Substitutions in a nanobody directed at a glutaredoxin-like protein

The starting design is a nanobody (VHH) that sits against a helix, a loop and neighbouring strands of its target, a glutaredoxin-like protein from Eumetazoa. All structures and binding changes reported here are predictions of a computational model rather than observations.

Target sequence: MSNSVLFKRFINSILATKLEAKCHNGYVFGARQLCSRILPTLTMYTKEECSLCDDARLILEEYKHRYRFEEVYITDKGNEEWYMKYKYDIPVFHLNGTFLMKHRVDRNLLEERLTEYEKK

Starting nanobody sequence: QVQLQESGGGLVQPGGSLRLSCAASGSTFSELPMGWYRQPPGKQREWVATIAKDLETSYADSVKGRFAISRDNAKNTVYLQMNDLKPEDTAVYYCNASDLPDESWGQGTQVTVSS

Computed backbone of the complex, before any changes:
Amino acid sequence: MSNSVLFKRFINSILATKLEAKCHNGYVFGARQLCSRILPTLTMYTKEECSLCDDARLILEEYKHRYRFEEVYITDKGNEEWYMKYKYDIPVFHLNGTFLMKHRVDRNLLEERLTEYEKK
Amino acid sequence: QVQLQESGGGLVQPGGSLRLSCAASGSTFSELPMGWYRQPPGKQREWVATIAKDLETSYADSVKGRFAISRDNAKNTVYLQMNDLKPEDTAVYYCNASDLPDESWGQGTQVTVSS
Repeated sequence: MSNSVLFKRFINSILATKLEAKCHNGYVFGARQLCSRILPTLTMYTKEECSLCDDARLILEEYKHRYRFEEVYITDKGNEEWYMKYKYDIPVFHLNGTFLMKHRVDRNLLEERLTEYEKK
Repeated sequence: QVQLQESGGGLVQPGGSLRLSCAASGSTFSELPMGWYRQPPGKQREWVATIAKDLETSYADSVKGRFAISRDNAKNTVYLQMNDLKPEDTAVYYCNASDLPDESWGQGTQVTVSS
């Protein structure tokens, strides 16, 4: 591929990212499909051998197309801040970087917060 | 909900020492992980140290061996002893408590390390 083609693809990727962040009413330049892919990020702070985390993953599967899922293993090197903060509270969940719930999935709260996001 | 007030900041020469204090009120202090964060000039807030309720401590690499976090549950206070201070330690220092769903921050105390 020529450098011109790679540059155009790079620019289009940046534009798509910015447009996804500013999408309203499910439309971006008339492209409904792009807006439907802007999902909130659900972050689960977790560790290995965590039965509550496993239980949460099963429940969360029912909602899997309504968010982008991210896991942070608090026991991994580089996550010492999260380990110290959350080790007695796992699993801990953030939605778009803001605390949502801990220990168990609160279905009513999760539904409410996802619905609020989707109505934007 | 925990309310936090830092004190002990100031101007100090390189190689000097300073002890920060954070008084907590409101909730059950002894059950919360307590931490110190700092925001250097023109930079994002960064984690410094945390002490858990079981008194386990952990530190950012940049301060290991120079800083010590401790807590006095009878006084509802957390401390940061800062030794061998360097110019790069210049920042506003914030006390933090995580009492989920709440997270509390103090107002901050300025530490300036300069000759």

Residues are numbered sequentially along each chain, not by an antibody scheme. The nanobody's framework residues Tyr37 and Trp47 meet the target helix around Glu80 and Glu81. CDR2 covers target Met84, Lys87 and the loop residue Tyr88, while CDR1 touches target Lys85. CDR3 runs from Lys85 to a patch formed by target Tyr86, Asp89, Val92, Phe99 and Lys102. Each round alters the nanobody and is compared with the current lead, initially the starting design.

Round 1 introduces Leu100Met/Glu103Leu in CDR3, and predicted binding is greatly reduced. In the current lead, Leu100 rests on the patch around target Val92 and Phe99, and Glu103 forms a salt bridge with target Lys85. The variant cannot be placed with confidence. Leucine cannot replace the charge pairing, but either substitution could be responsible.

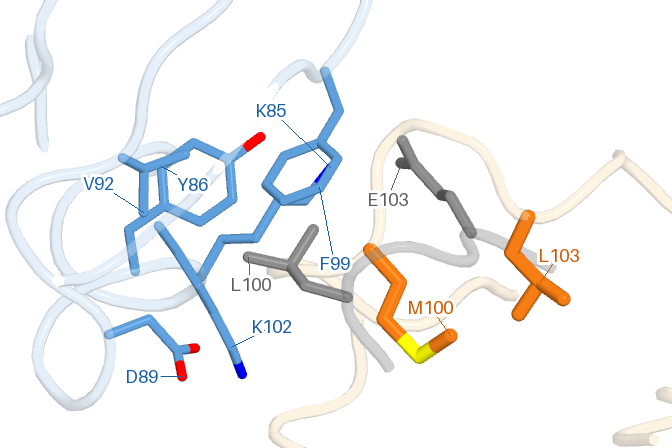
Leu100Met/Glu103Leu is laid onto the earlier pose near target Lys85, Tyr86, Val92 and Phe99, with old side chains gray, new ones orange and target residues blue. Throughout, dashed lines are the polar contacts of just the one model drawn; a bond that most other predictions lack is treated as absent in the text.

In round 2, Ser98Phe in CDR3 is predicted to be tolerated, with little change in binding. Serine touches target Lys85, and the phenyl ring reaches Tyr86 as well. The extra contact brings no clear benefit here, so the starting design is kept.

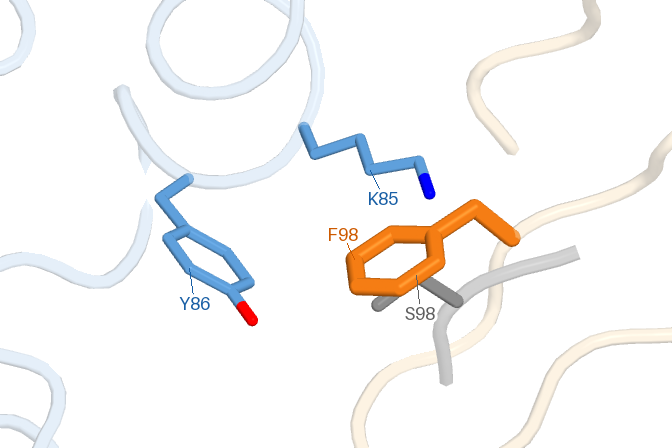
Ser98Phe is shown with target Lys85 and Tyr86.

Round 3 tests Leu100Ile/Pro101Leu, which is predicted to be highly damaging. The model finds no reliable pose. Isoleucine branches closer to the backbone than leucine, and replacing Pro101, which lies against target Phe99, frees the loop. Either change might disturb the fit of the CDR3 tip.

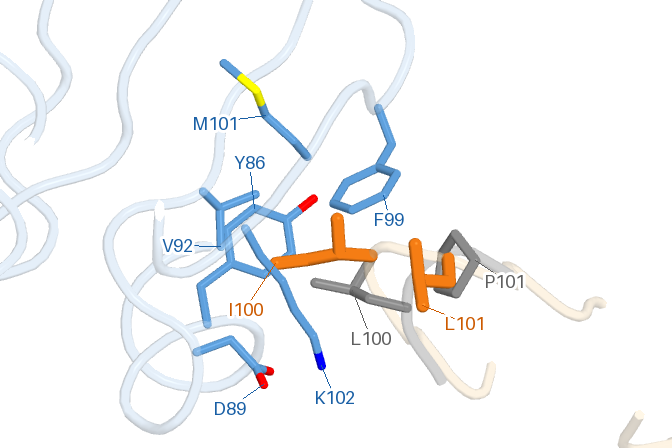
Leu100Ile/Pro101Leu is laid onto the earlier pose near target Tyr86, Val92, Phe99 and Met101.

With Asp99Arg in round 4, predicted binding is sharply reduced. This CDR3 aspartate has no persistent contact with the target, yet reversing its charge leaves the complex without a dependable pose. The contacts do not explain the result.

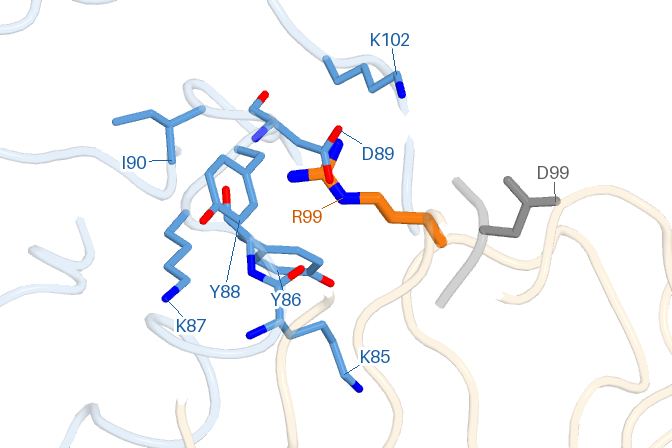
Asp99Arg is laid onto the earlier pose near target residues Lys85 to Ile90 and Lys102.

Round 5 makes Pro33Thr in CDR1, and predicted binding is improved. Proline lies against target Lys85, whereas threonine only grazes Met84 and Lys85. Elsewhere, nanobody Ser98 eases away from Lys85, and Leu100 gains a backbone hydrogen bond to target Lys102. The benefit may therefore come from a small resettling of the loops. This variant becomes the current lead.

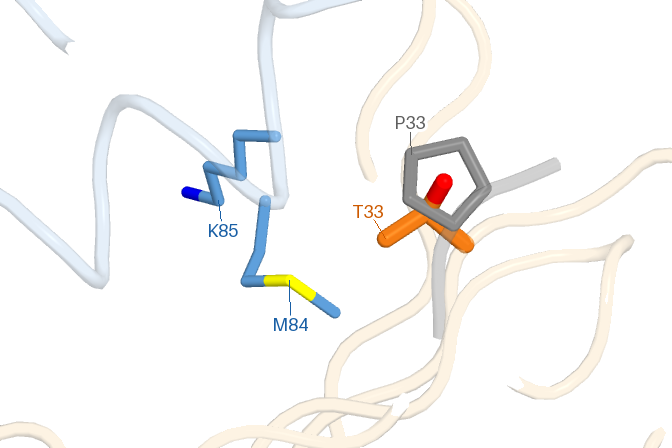
Pro33Thr is shown with target Met84 and Lys85.

Leu100Lys, in round 6, is predicted to be severely damaging. No convincing pose remains. The substitution takes leucine off a largely nonpolar patch and would bring a positive charge close to target Lys102. Because it is made alone, it points directly to the importance of position 100.

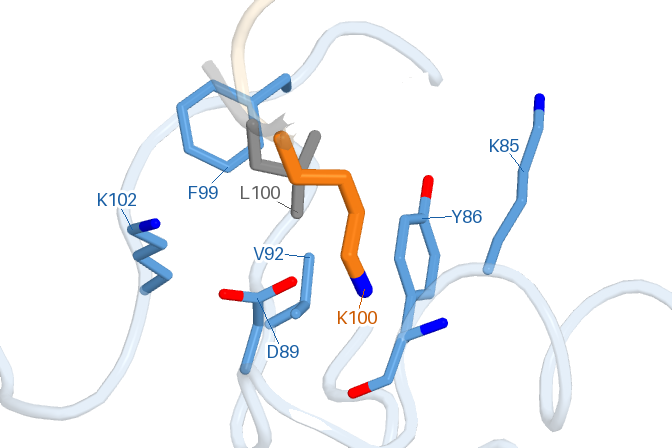
Leu100Lys is laid onto the earlier pose near target Tyr86, Asp89, Val92, Phe99 and Lys102.

Round 7 combines Asp54Gly/Ser98Asp, and predicted binding is much reduced. In CDR2, Asp54 forms a salt bridge with target Lys87 and a hydrogen bond with Tyr88, both of which glycine gives up. Asp98 lies against target Lys85 without forming a salt bridge, and the backbone bond from nanobody Leu100 to target Lys102 disappears. The lost polar contacts are a plausible cause, though the two substitutions cannot be separated.

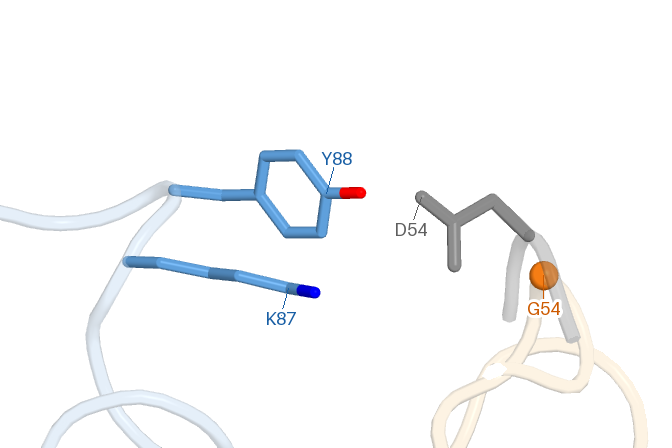
Asp54Gly is shown with target Lys87 and Tyr88.

In round 8, Thr50Lys in CDR2 is predicted to be very damaging. Lysine keeps threonine's contact with target Met84, and nanobody Ala52 and Glu56 gain contacts with target Tyr88 and Tyr83, respectively. However, framework Tyr37 loses its hydrogen bond to target Lys85. A charge is probably costly in this sheltered position beside a methionine.

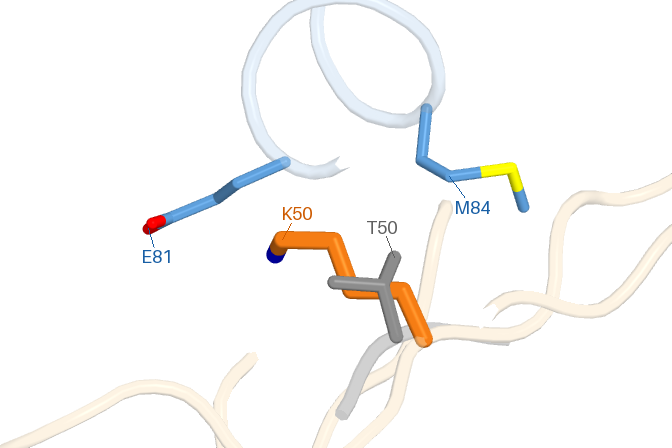
Thr50Lys is shown with target Glu81 and Met84.

Predicted binding is reduced by Asp54Leu/Glu56Gly in round 9. Both original CDR2 residues pair with target Lys87, and Glu56 also lies against Met84. Neither replacement keeps a steady contact, and the nanobody adopts a different pose, suggesting that the acidic pair helps to position it.

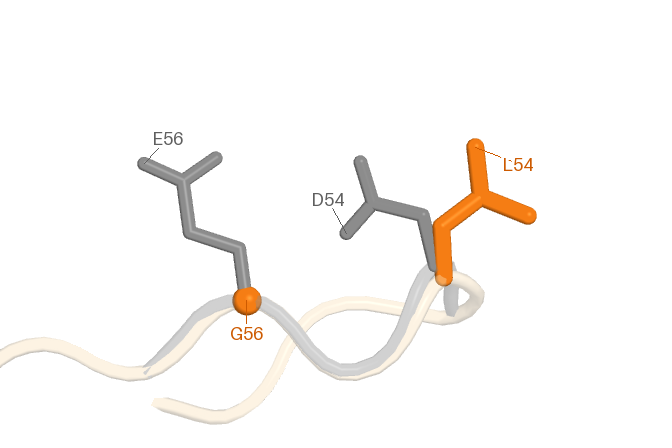
Asp54Leu/Glu56Gly is shown with the old binder laid onto the new pose, where no target residue is close enough to be drawn.

Round 10 brings Thr33Glu/Glu56Trp, with a large reduction in predicted binding. The nanobody again changes pose. Glu33 now meets target Phe99, while Trp56 lies against target Leu100, Leu109, Glu112 and Arg113 and hydrogen bonds to the backbone of that leucine. These new contacts apparently do not make up for the original arrangement around target Met84 and Lys87.

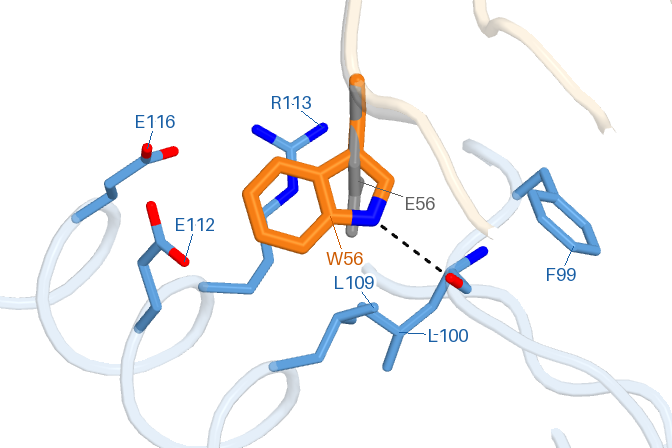
Glu56Trp is shown near target Leu100, Leu109, Glu112 and Arg113, with the old binder laid onto the new pose.

Glu56Tyr/Pro101Leu, in round 11, is predicted to be strongly damaging. The pair removes a carboxylate facing target Lys87 and the proline resting on target Phe99, and the resulting pose is uncertain. Both positions have been altered in earlier unfavorable pairs, but neither effect is isolated.

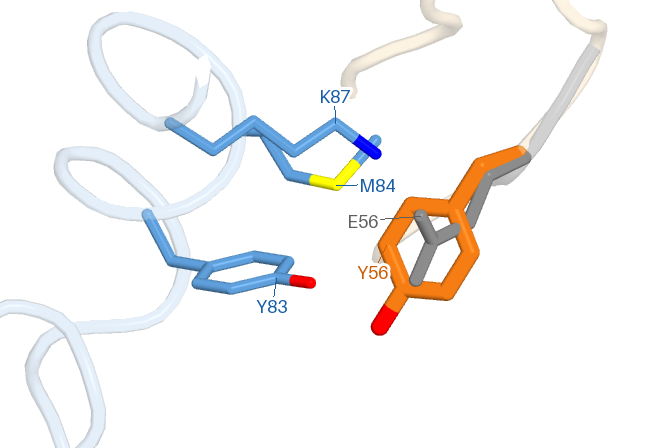
Glu56Tyr is laid onto the earlier pose near target Tyr83, Met84 and Lys87.

Round 12 tests Thr57Trp/Leu100His, and predicted binding is reduced. Like threonine, Trp57 in CDR2 only skims target Met84. His100 retains most of leucine's contacts and the backbone hydrogen bond, but no longer packs against target Lys102. Nanobody Glu56 gains contact with target Tyr83, while Tyr37 loses its bond to target Lys85. Histidine may be an imperfect, more polar filler for the patch, although the tryptophan could also contribute.

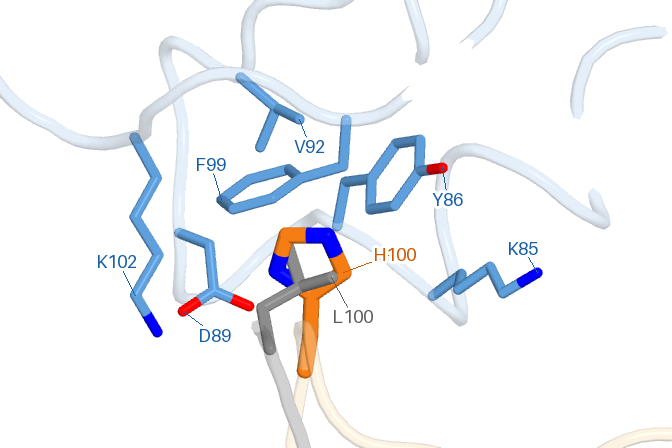
Leu100His is shown with target Tyr86, Asp89, Val92, Phe99 and Lys102.

In round 13, Glu56Asp/Ser58Asp leaves predicted binding greatly reduced. Both original CDR2 residues lie against target Met84, and the variant has no trustworthy pose. The shorter Asp56 may reach target Lys87 less easily, and Asp58 would add negative charge near target Met84 and Glu80.

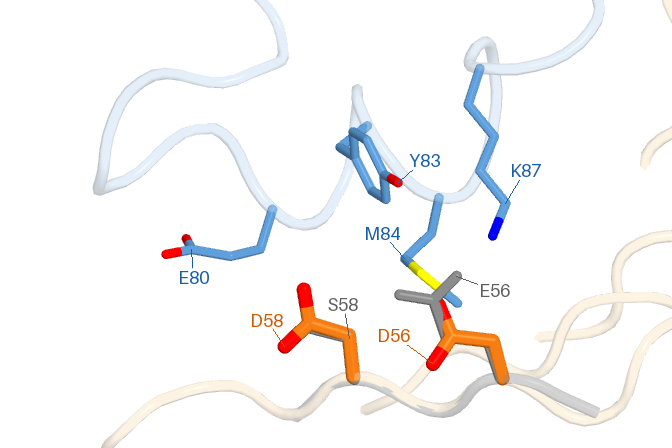
Glu56Asp/Ser58Asp is laid onto the earlier pose near target Glu80, Tyr83, Met84 and Lys87.

Round 14 introduces Asn96Asp/Glu103Tyr in CDR3, which is predicted to be highly damaging. In the current lead, Asn96 brushes target Lys85 and Glu103 forms a salt bridge with it. The variant cannot be positioned reliably, which suggests that an acid at 96 does not simply stand in for the one at 103.

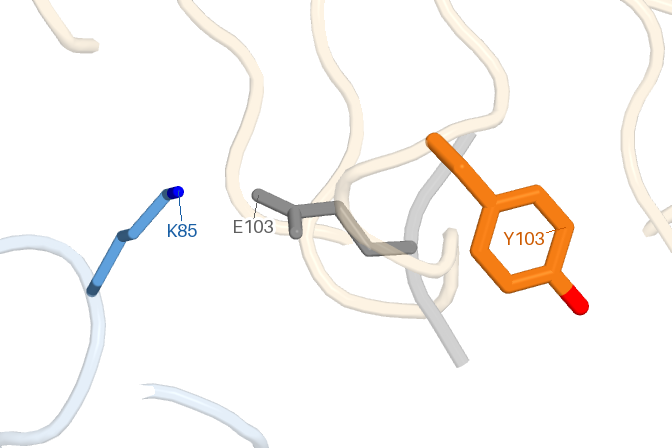
Glu103Tyr is laid onto the earlier pose near target Lys85.

Ser98Phe returns in round 15, now alongside Thr33, and is predicted to be advantageous. Serine makes only marginal contact with target Lys85 in this background, whereas phenylalanine packs against both Lys85 and Tyr86. Nanobody Ala52 also gains contact with target Tyr88. The ring may fill room left by the resettling in round 5, which would account for its neutral effect in round 2. The variant becomes the current lead.

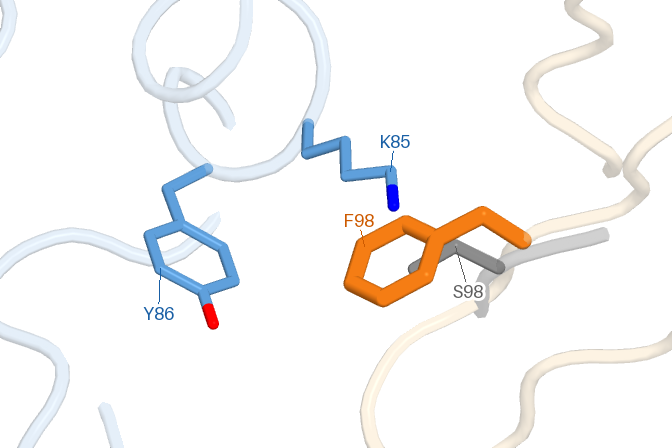
Ser98Phe is shown in the Thr33 background with target Lys85 and Tyr86.

With Thr28Ile/Ser58Ala in round 16, predicted binding is essentially unchanged. Position 28 in CDR1 stays clear of the target, and Ala58 touches target Met84 as serine does, so the hydroxyl appears dispensable. The current lead is retained.

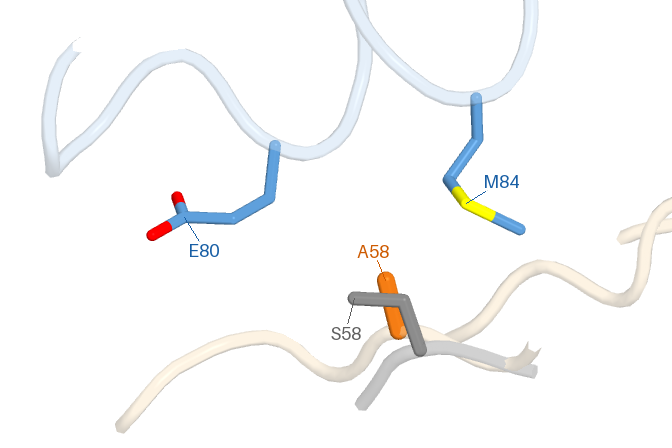
Ser58Ala is shown with target Glu80 and Met84.

Round 17 pairs Thr50Leu/Asp99Arg, and predicted binding is improved. Leucine extends threonine's contact with target Met84 to Glu81 and Lys85, whose side chains have nonpolar stems suited to such packing. Nanobody Glu56 gains packing and a hydrogen bond with target Tyr83, and Asn96 gains a hydrogen bond to target Lys85. Arg99, like the aspartate, makes no lasting contact. The contacts point toward leucine, but neither substitution is tested alone in this background, and they do not show why arginine is now accommodated, unlike in round 4. Both are carried into the current lead.

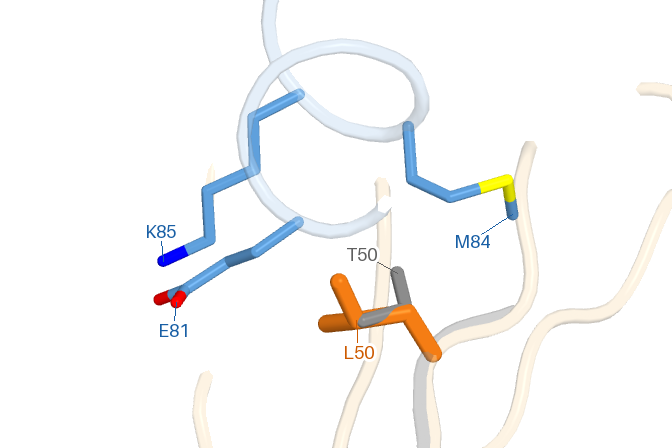
Thr50Leu is shown with target Glu81, Met84 and Lys85.

In round 18, Leu50Glu is predicted to be severely damaging. The model no longer settles on a pose. A carboxylate would replace the nonpolar packing against target Met84 and sit close to target Glu81. Together with Thr50Lys, this suggests that the site disfavors charge of either sign.

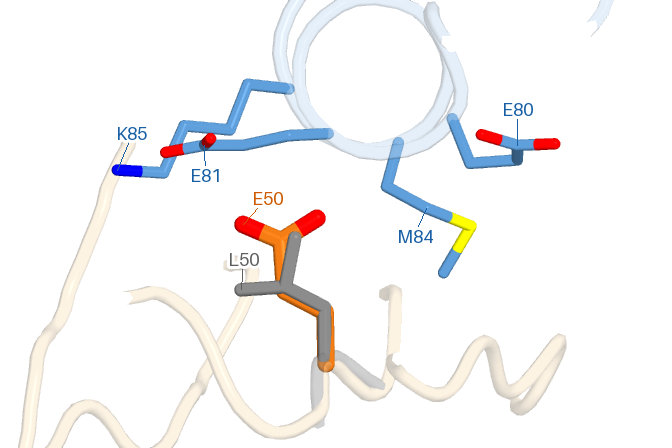
Leu50Glu is laid onto the earlier pose near target Glu80, Glu81, Met84 and Lys85.

Round 19 makes Thr33Ile/Leu100Ser, and predicted binding is much reduced. Ile33, like threonine, touches the target helix only lightly. Ser100 hydrogen bonds to target Asp89 and Lys102 but abandons leucine's packing across the patch. In CDR2, Ala52 and Lys53 lose contact with target Tyr88, and Asp54 loses its salt bridge to target Lys87. The new hydrogen bonds seem a poor exchange for nonpolar bulk, although isoleucine may share the responsibility.

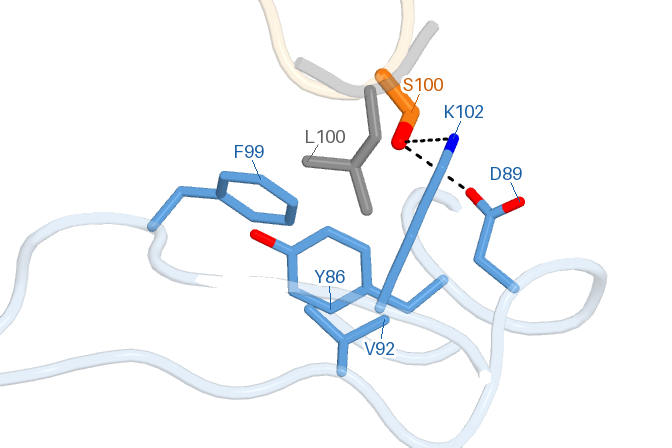
Leu100Ser is shown with target Tyr86, Asp89, Val92, Phe99 and Lys102.

The best design overall is that of round 17, which carries Pro33Thr/Thr50Leu/Ser98Phe/Asp99Arg. Its interface is modelled with confidence, and its predicted binding is greatly improved over the start.

Final nanobody sequence: QVQLQESGGGLVQPGGSLRLSCAASGSTFSELTMGWYRQPPGKQREWVALIAKDLETSYADSVKGRFAISRDNAKNTVYLQMNDLKPEDTAVYYCNAFRLPDESWGQGTQVTVSS

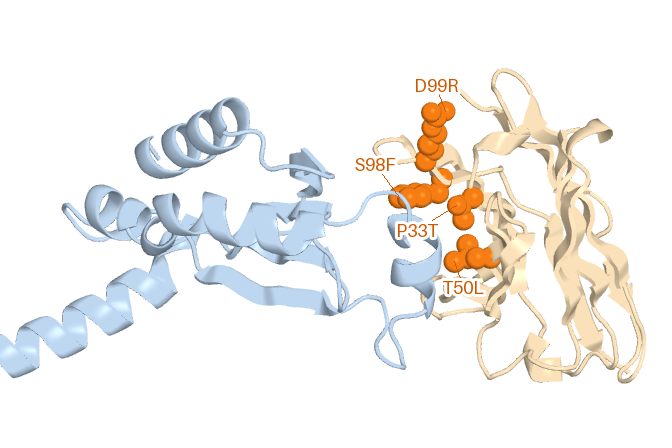
The whole final complex is shown with the target pale blue, the binder pale orange and the side chains that differ from the start as orange spheres.

Against this target, the predictions favor nonpolar packing framed by acidic residues that meet the helix lysines. In the nanobody, that means leucine at 100 on the patch around target Tyr86, Val92 and Phe99, with Pro101 beside it, and an uncharged, nonpolar residue such as leucine at 50 against target Met84. Threonine is preferred to proline at 33, and in that setting phenylalanine at 98 usefully covers target Lys85 and Tyr86. Framework Tyr37 and Trp47 remain against the helix, and a small, neutral side chain suffices at 58.

The predictions also favor keeping nanobody Asp54 and Glu56 opposite target Lys87, and Glu103 opposite target Lys85, although the evidence for these, as for Pro101, comes only from paired substitutions. They disfavor charge at 50, replacing Leu100, particularly with a charged or small polar residue, and trading the salt bridges for bulk. Positions 98 and 99 give different results in different backgrounds, so substitutions there are best judged together with the rest of the design.